Scientist: The target is the putative Se/S carrier protein-like domain-containing protein from Romboutsia lituseburensis.

Target sequence: MNEMYIVSFNSTHHAIRSDKLFGEKNITCTTLPTPREITASCGISVRFLEKDIEIVKEILSSNNIEYKGIYNIKKLADGKKEVSQIG

Starting nanobody: QVQLQESGGGLVQAGGSLRLSCAASGQTFNIVAFGWFRQAPGKEREFVALIYWSDGSTYYADSVQGRFTISRDNAETTVYLQMNSLKPEDTAVYYCAAVEQDEDDGFYYYKYWGQGTQVTVSS

In silico complex, binder last:
């Protein structure tokens, strides 16, 4: 894949709560370390699929989940990464 | 290449404890983090815990928070999962996994997985 979608968190509690809520809605997701393209420090994120962007945003909003941001990370032709914040 | 071997699973009574080990061998230089996952029969594999290799930061699923502790031994490239106050719903095959930054696309993947170790908690 040439791109990935994640929601990144400052709080482990909110990250793990999000992972569970997404699972309850049958959203394919995986908890992983936050990519370095988003932060130089360690963090936790939940990876999800492009098709679920709107559902993910709805769940985060309706449950008042605190998060750092929602990002798309693309691999460019030169091998570098482009980070776009989409939420 | 990295190989992961879990050990320490078994049968335990509810309220008991187990300590799982995950020995990593091979070229572990590019490993970013290690995780534990578990899978009960008929269910999807679920996240349990994660530890960053660089600074030892840890993250837990809500269902195990306060009962399980992930830790590491830097010298032996070994990751542990201390499991306390075990419940029947913790019964599952537990898998160790390693996150590596892929050389081609630069994204993080759970690239290496162990064969799993069975944990059975009786009531």
């Amino acid at each position: 894949m040439n791109e990935m979608y994640i929601v990144s968190f400052n709080s482990t509690h909110h990250a793990i709560r999000s992972d569970k809520l997404f699972g309850e809605k049958n959203i394919t997701c995986t908890t992983l370390p936050t990519p370095r393209e988003i932060t130089a420090s360690c963090g936790i994120s939940v990876r999800f699929l492009e098709k679920d962007i709107e559902i993910v945003k709805e769940i985060l909003s309706s449950n008042n989940i605190e998060y750092k941001g929602i990002y798309n990370i693309k691999k460019l032709a030169d091998g570098k990464k482009e980070v776009s914040q989409i939420g | 290449q990295v190989q992961l071997q879990e050990s320490g699973g078994g049968l335990v009574q509810a309220g008991g404890s187990l300590r799982l080990s995950c020995a990593a061998s091979g070229q572990t230089f590019n490993i970013v983090a290690f995780g534990w996952f578990r899978q009960a029969p008929g269910k999807e594999r679920e996240f349990v815990a994660l530890i960053y290799w660089s600074d030892g930061s840890t993250y837990y699923a809500d269902s195990v928070q306060g009962r399980f502790t992930i830790s590491r031994d830097n010298a032996e490239t070994t990751v542990y999962l201390q499991m306390n106050s075990l419940k029947p719903e913790d019964t599952a095959v537990y898998y160790c996994a390693a996150v590596e930054q892929d050389e081609d696309d630069g994204f993080y993947y759970y690239k290496y997985w162990g064969q799993g170790t069975q944990v059975t908690v009786s009531s």

Colleague: All the structures and binding outcomes here are computed predictions, not measurements.

Scientist: The first step is Y52H/F107A/Y110N, numbering sequentially along each chain. Binder Y52 contacts target P33 and C42 and hydrogen-bonds to the backbone of T34 and G43. Binder F107 rests against target N2, E3, M4, I73 and K81, and binder Y110 against target T30, T31 and L32. Is the predicted binding tighter or looser?

Colleague: Much looser, by prediction, with no reliable pose. Removing three large rings probably costs too much contact, though their shares can't be separated.

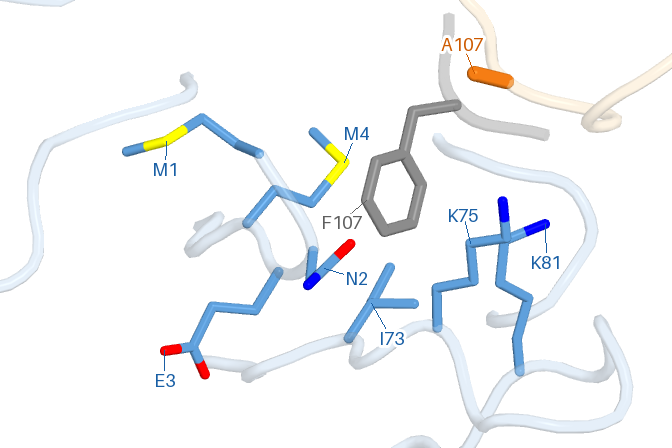
F107A laid onto the earlier pose near target M4, I73 and K81, with the old side chain gray, the new one orange and target residues blue. Each close-up shows one of several predicted models, with close polar atoms joined by dashes; the text goes by what most predictions agree on, which may be fewer bonds.

Scientist: Next is Y52W/D55L/T58R, all in CDR2. Besides Y52's contacts, binder D55 touches target C42, while binder T58 has no steady partner. Improvement or regression?

Colleague: A predicted regression, and the binder's placement is uncertain. Tryptophan may not reproduce the tyrosine's backbone hydrogen bonds, but any of the three could be responsible.

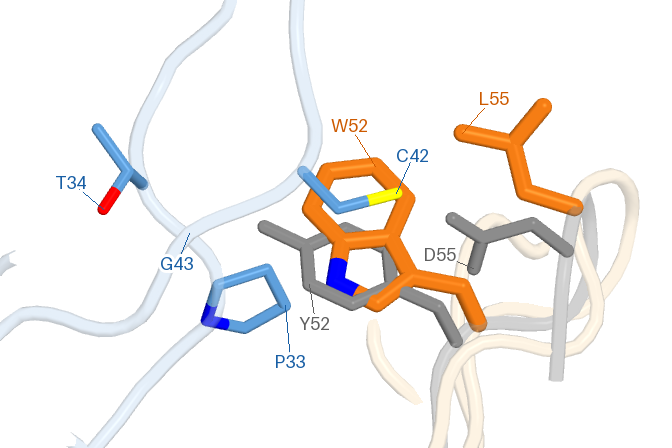
Y52W and D55L beside target P33, T34, C42 and G43.

Scientist: Y52Q/F107L/Y110N replaces the same three rings as the first step. Is that favourable?

Colleague: No, it is predicted to be unfavourable, again without a dependable pose. Leucine keeps some greasy bulk, but these side chains plausibly cover less of the target than the aromatics.

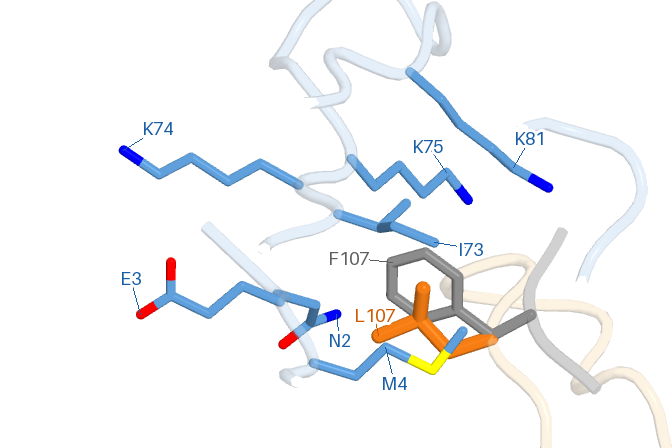
F107L near target M4, I73 and K81.

Scientist: Consider L50W/D55W/D105Y. Binder L50 lies against target P33, and D55 against target C42. Binder D105 touches target K75, and its backbone hydrogen-bonds to target K81. If built, would this beat the starting design?

Colleague: Probably not; it is expected to fall short. No clear complex emerges, so crowding by three added rings is only a guess.

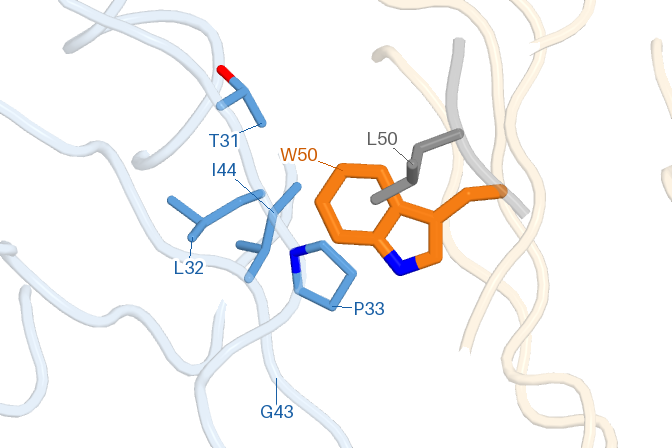
L50W near target L32, P33 and I44.

Scientist: In V32P/L50R/Y52I, all three original binder residues touch target P33. Should this be avoided?

Colleague: Yes, predicted binding drops sharply, and the pose is unresolved. Putting a charge beside a nonpolar proline while removing the tyrosine may spoil that patch, and the new proline could distort CDR1.

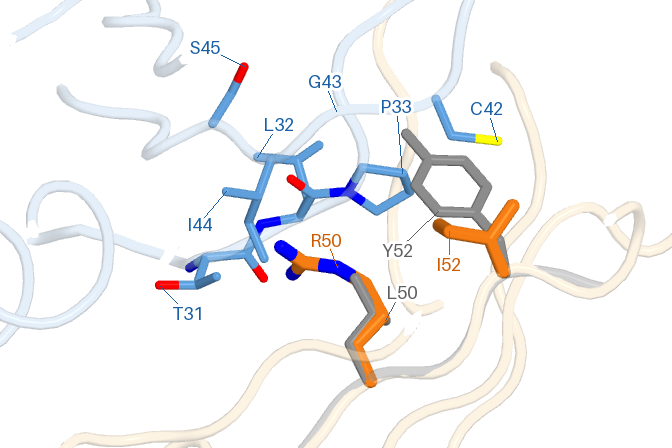
Y52I and L50R laid onto the earlier pose near target L32, P33 and G43.

Scientist: Now Y108W alone, in CDR3. The binder's tyrosine lies along target P33 and P35 and hydrogen-bonds to R36. Is the substitution predicted to raise or lower binding?

Colleague: It is expected to lower it, with no trustworthy pose. Losing the hydroxyl could cost that hydrogen bond, with nothing in this background to compensate.

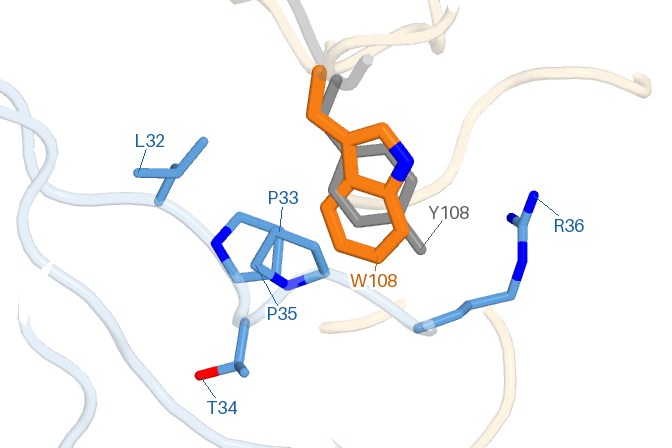
Y108W beside target P33, P35 and R36.

Scientist: F107M changes only the binder ring that sits among target N2, E3, M4, I73 and K81. Tighter or looser in the prediction?

Colleague: Predicted to be looser, and the docking is uncertain. Methionine is hydrophobic too, so the site seems to want phenylalanine's particular shape.

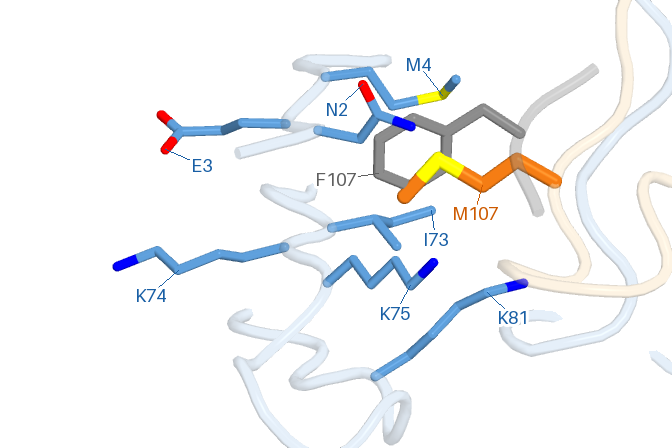
F107M near target E3, M4, I73 and K81.

Scientist: Take D105T/Y108W/Y109E. Binder D105 meets target K75 and K81, Y108 meets target P33, P35 and R36, and Y109 only grazes target M1 and R47. Improvement or regression?

Colleague: A predicted improvement, and it becomes the current lead. Binder E109 forms a salt bridge with target R47, W108 covers target P33, P35 and R36, and T105 just brushes target K75. Elsewhere, binder D62 gains target H13, while D104 loses its backbone hydrogen bond to target K75. Since Y108W alone did worse, its neighbours evidently matter, perhaps through the new charge pair.

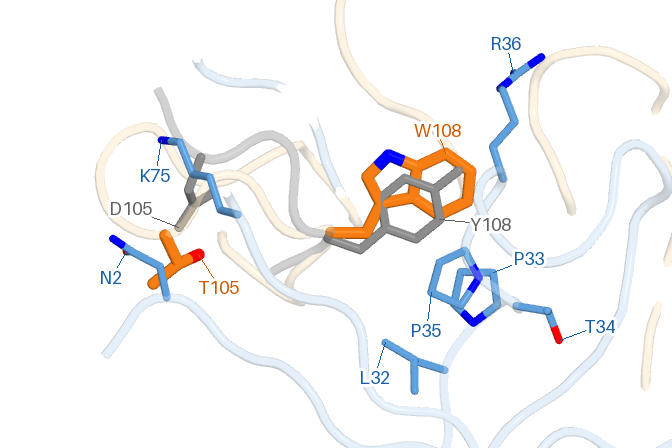
Y108W and D105T with target P33, P35, R36 and K75.

Scientist: On that lead comes Y59R/E103D/D104E. Binder Y59 contacts target C42, G43 and I44, hydrogen-bonding to G43's backbone. The two acids only skim target K75. Is this favourable?

Colleague: No, strongly unfavourable by prediction, with no settled pose. The acid swaps keep their charge, so I suspect the arginine, a poor match for that uncharged surface, although it isn't isolated.

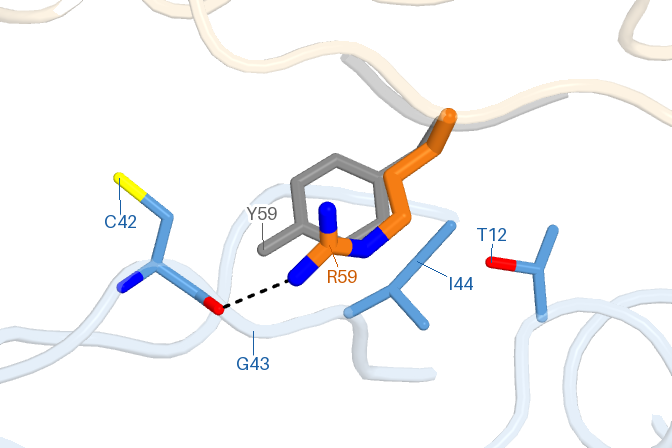
Y59R near target T12, C42, G43 and I44.

Scientist: Y59F/F107W/W108F exchanges aromatics at binder positions facing target C42 to I44, the patch around M4 and I73, and P33 to R36, respectively. Would it beat the current lead?

Colleague: Probably not; it is expected to fall far short. Without a credible pose the cause is unclear, but the rings apparently aren't freely interchangeable.

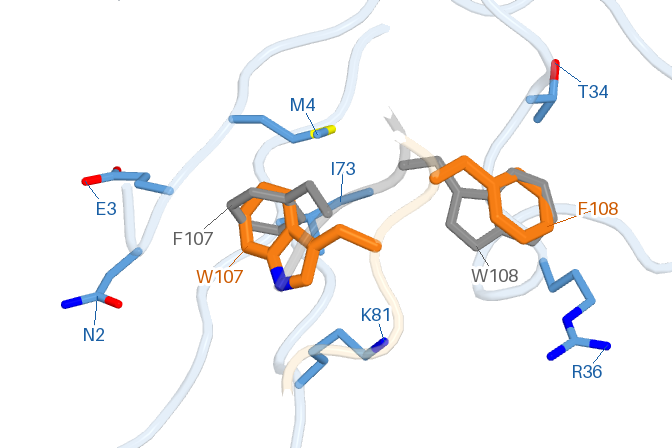
F107W and W108F with target M4, R36, I73 and K81.

Scientist: Then L50F/E103Q/F107E. Binder L50 touches target P33, E103 hardly reaches target K75, and F107 occupies its patch by target M4. Should this be avoided?

Colleague: Yes, modelled binding falls steeply and no convincing complex forms. Glutamate at 107 would face the target's nonpolar M4 and I73 and acidic E3, a plausible penalty, though the other substitutions may contribute.

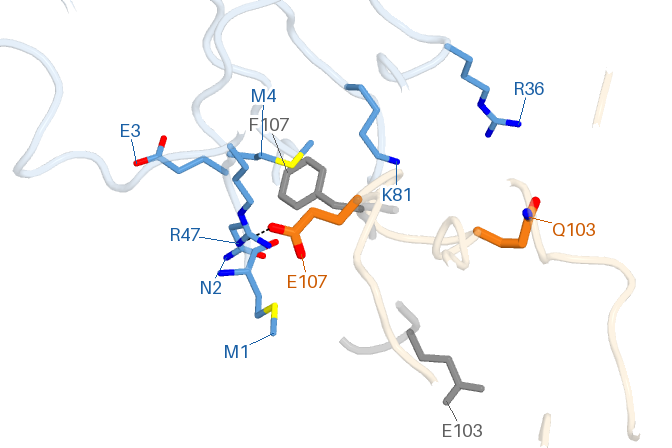
F107E and E103Q near target E3, M4, R47 and K81.

Scientist: Q101E replaces a binder glutamine that only grazes target K81. Would it be expected to raise or lower binding?

Colleague: Raise it, the prediction says, so this is now the current lead. Binder E101 has no steady partner in this model, although W108 gains target T34. The contacts don't really explain the gain; longer-range attraction to target K75 and K81 is one possibility.

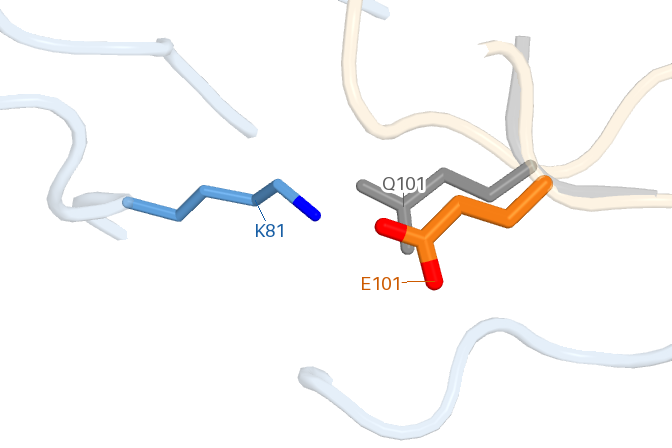
Q101E with target K81.

Scientist: Next, V99W/T105M/F107W. Binder V99 touches target P33, T105 brushes target M1 and K75, and F107 still lies by target M4. Is the modelled binding tighter or looser?

Colleague: Predicted to be much looser. Binder W99 reaches target L32 and P33, M105 skims target M1 and N2, and W107 keeps target M4, I73 and K81 but not N2 or E3. Binder D104 gains a salt bridge to target K75, yet W108 loses target P33 and T34, and G106 its backbone hydrogen bond to target K81. The added bulk may push CDR3 out of position.

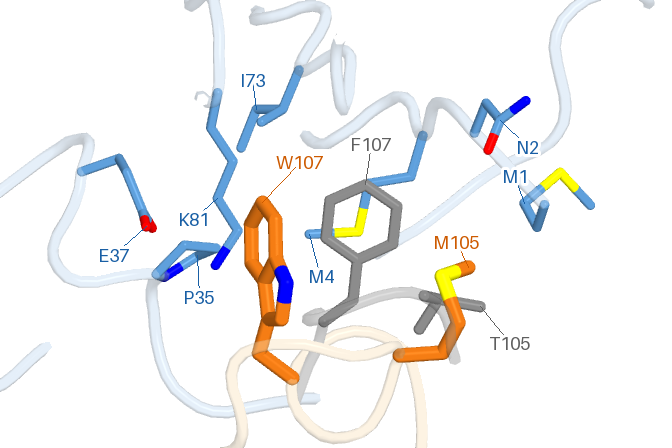
F107W and T105M near target M1, N2, M4 and I73.

Scientist: What about Y52R/S54E/Y59W? Binder Y52 contacts target P33 and C42 and bonds to the T34 and G43 backbone. Binder S54 grazes target C42, and Y59 meets target T12 and I44 and bonds to the C42 and G43 backbone. Improvement or regression?

Colleague: A large predicted improvement, making it the current lead. Binder W59 spans target P33, C42, G43 and I44. Binder R52 keeps target P33 and the T34 hydrogen bond but sits near the like-charged target R36, which E54 brushes. Binder A33 gains target P33, L50 gains target L32, and V99 shifts from P33 to L32, while F47 loses target T31 and G106 its bond to target K81. The broader ring may improve packing while nearby acids offset the repulsion, but no substitution can be credited alone.

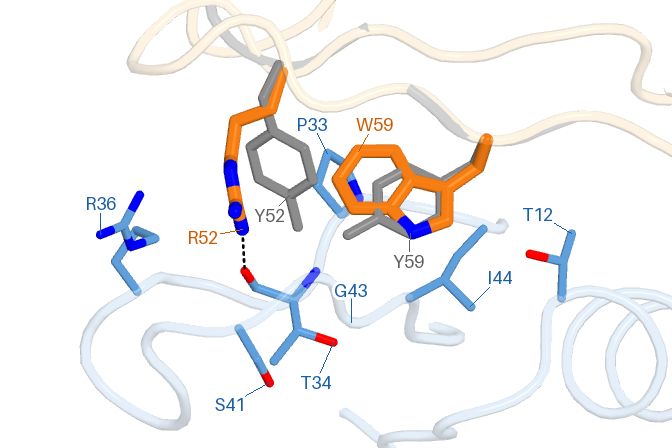
Y52R and Y59W with target P33, T34, R36 and I44, the old binder laid onto the new pose.

Scientist: G106L adds a side chain where the binder's glycine makes only slight contact with target M4 and K75. Is it favourable?

Colleague: No, it is predicted to be very unfavourable. Binder L106 contacts target E3, M4, I73 and K74, but F107 loses target N2, E3 and L49. The leucine seems to displace its neighbour, and the loop may also need glycine's flexibility.

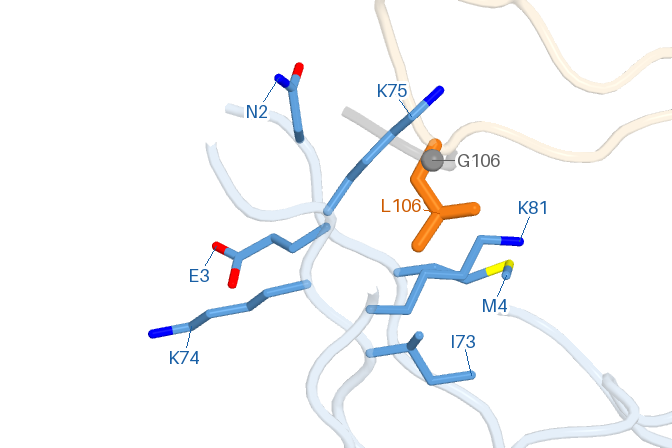
G106L near target E3, M4, I73 and K74.

Scientist: Now R52T/W59Y/E101V. Binder R52 meets target P33, T34 and R36, and W59 covers target P33 and C42 to I44. In this lead, binder E101 forms salt bridges with target K75 and K81. Would the variant beat it?

Colleague: Probably not; it is expected to fall far short, with no reliable pose. Smaller side chains at 52 and 59 and the lost charge pairs could all contribute.

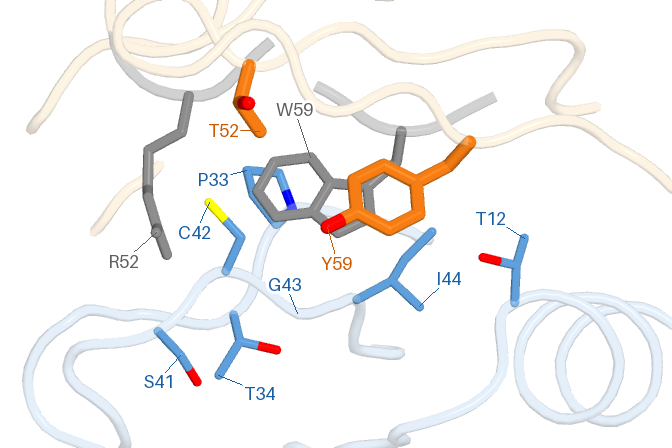
W59Y and R52T near target P33, T34, G43 and I44.

Scientist: Which design is best overall?

Colleague: The one carrying Y52R/S54E/Y59W/Q101E/D105T/Y108W/Y109E, predicted to bind far better than the start, with a confidently modelled interface.

Its sequence is: QVQLQESGGGLVQAGGSLRLSCAASGQTFNIVAFGWFRQAPGKEREFVALIRWEDGSTWYADSVQGRFTISRDNAETTVYLQMNSLKPEDTAVYYCAAVEEDEDTGFWEYKYWGQGTQVTVSS

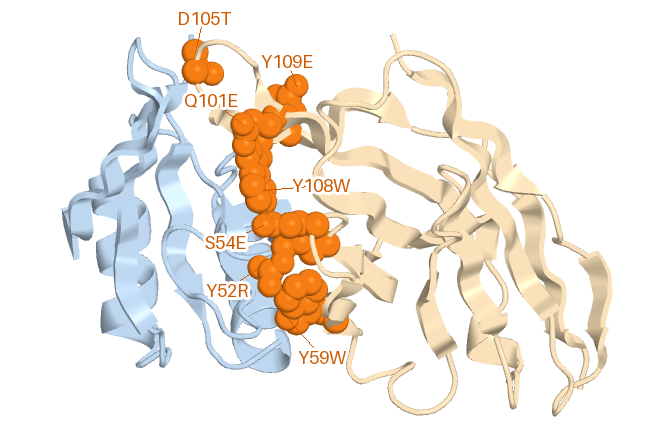
The whole final complex, with the target pale blue, the binder pale orange and side chains that differ from the start as orange spheres.

Scientist: So what does this target want from a binder?

Colleague: The predictions favour nonpolar cover over target L32 to P35, supplied by binder A33, L50, V99 and W108, with W59 extending to target I44. Binder Y110 lies on target T30 and L32 and hydrogen-bonds to T31's backbone. Position 52 appears to suit a long hydrogen-bond donor that reaches target T34, either the original tyrosine or arginine alongside E54 and W59. Position 107 favours phenylalanine, finally lodged against target N2, E3, R47 and L49, with glycine before it.

They also favour acids near the target's basic residues: binder E101 pairs with target K75 and K81, and D55 with target R36. Binder E109's bridge to target R47 appears on introduction but not in the final model.

They argue against bulk at 106, replacing F107, Y108W without its accompanying substitutions, and removing several interface rings at once. Much of this comes from grouped substitutions, so it applies most safely to those combinations.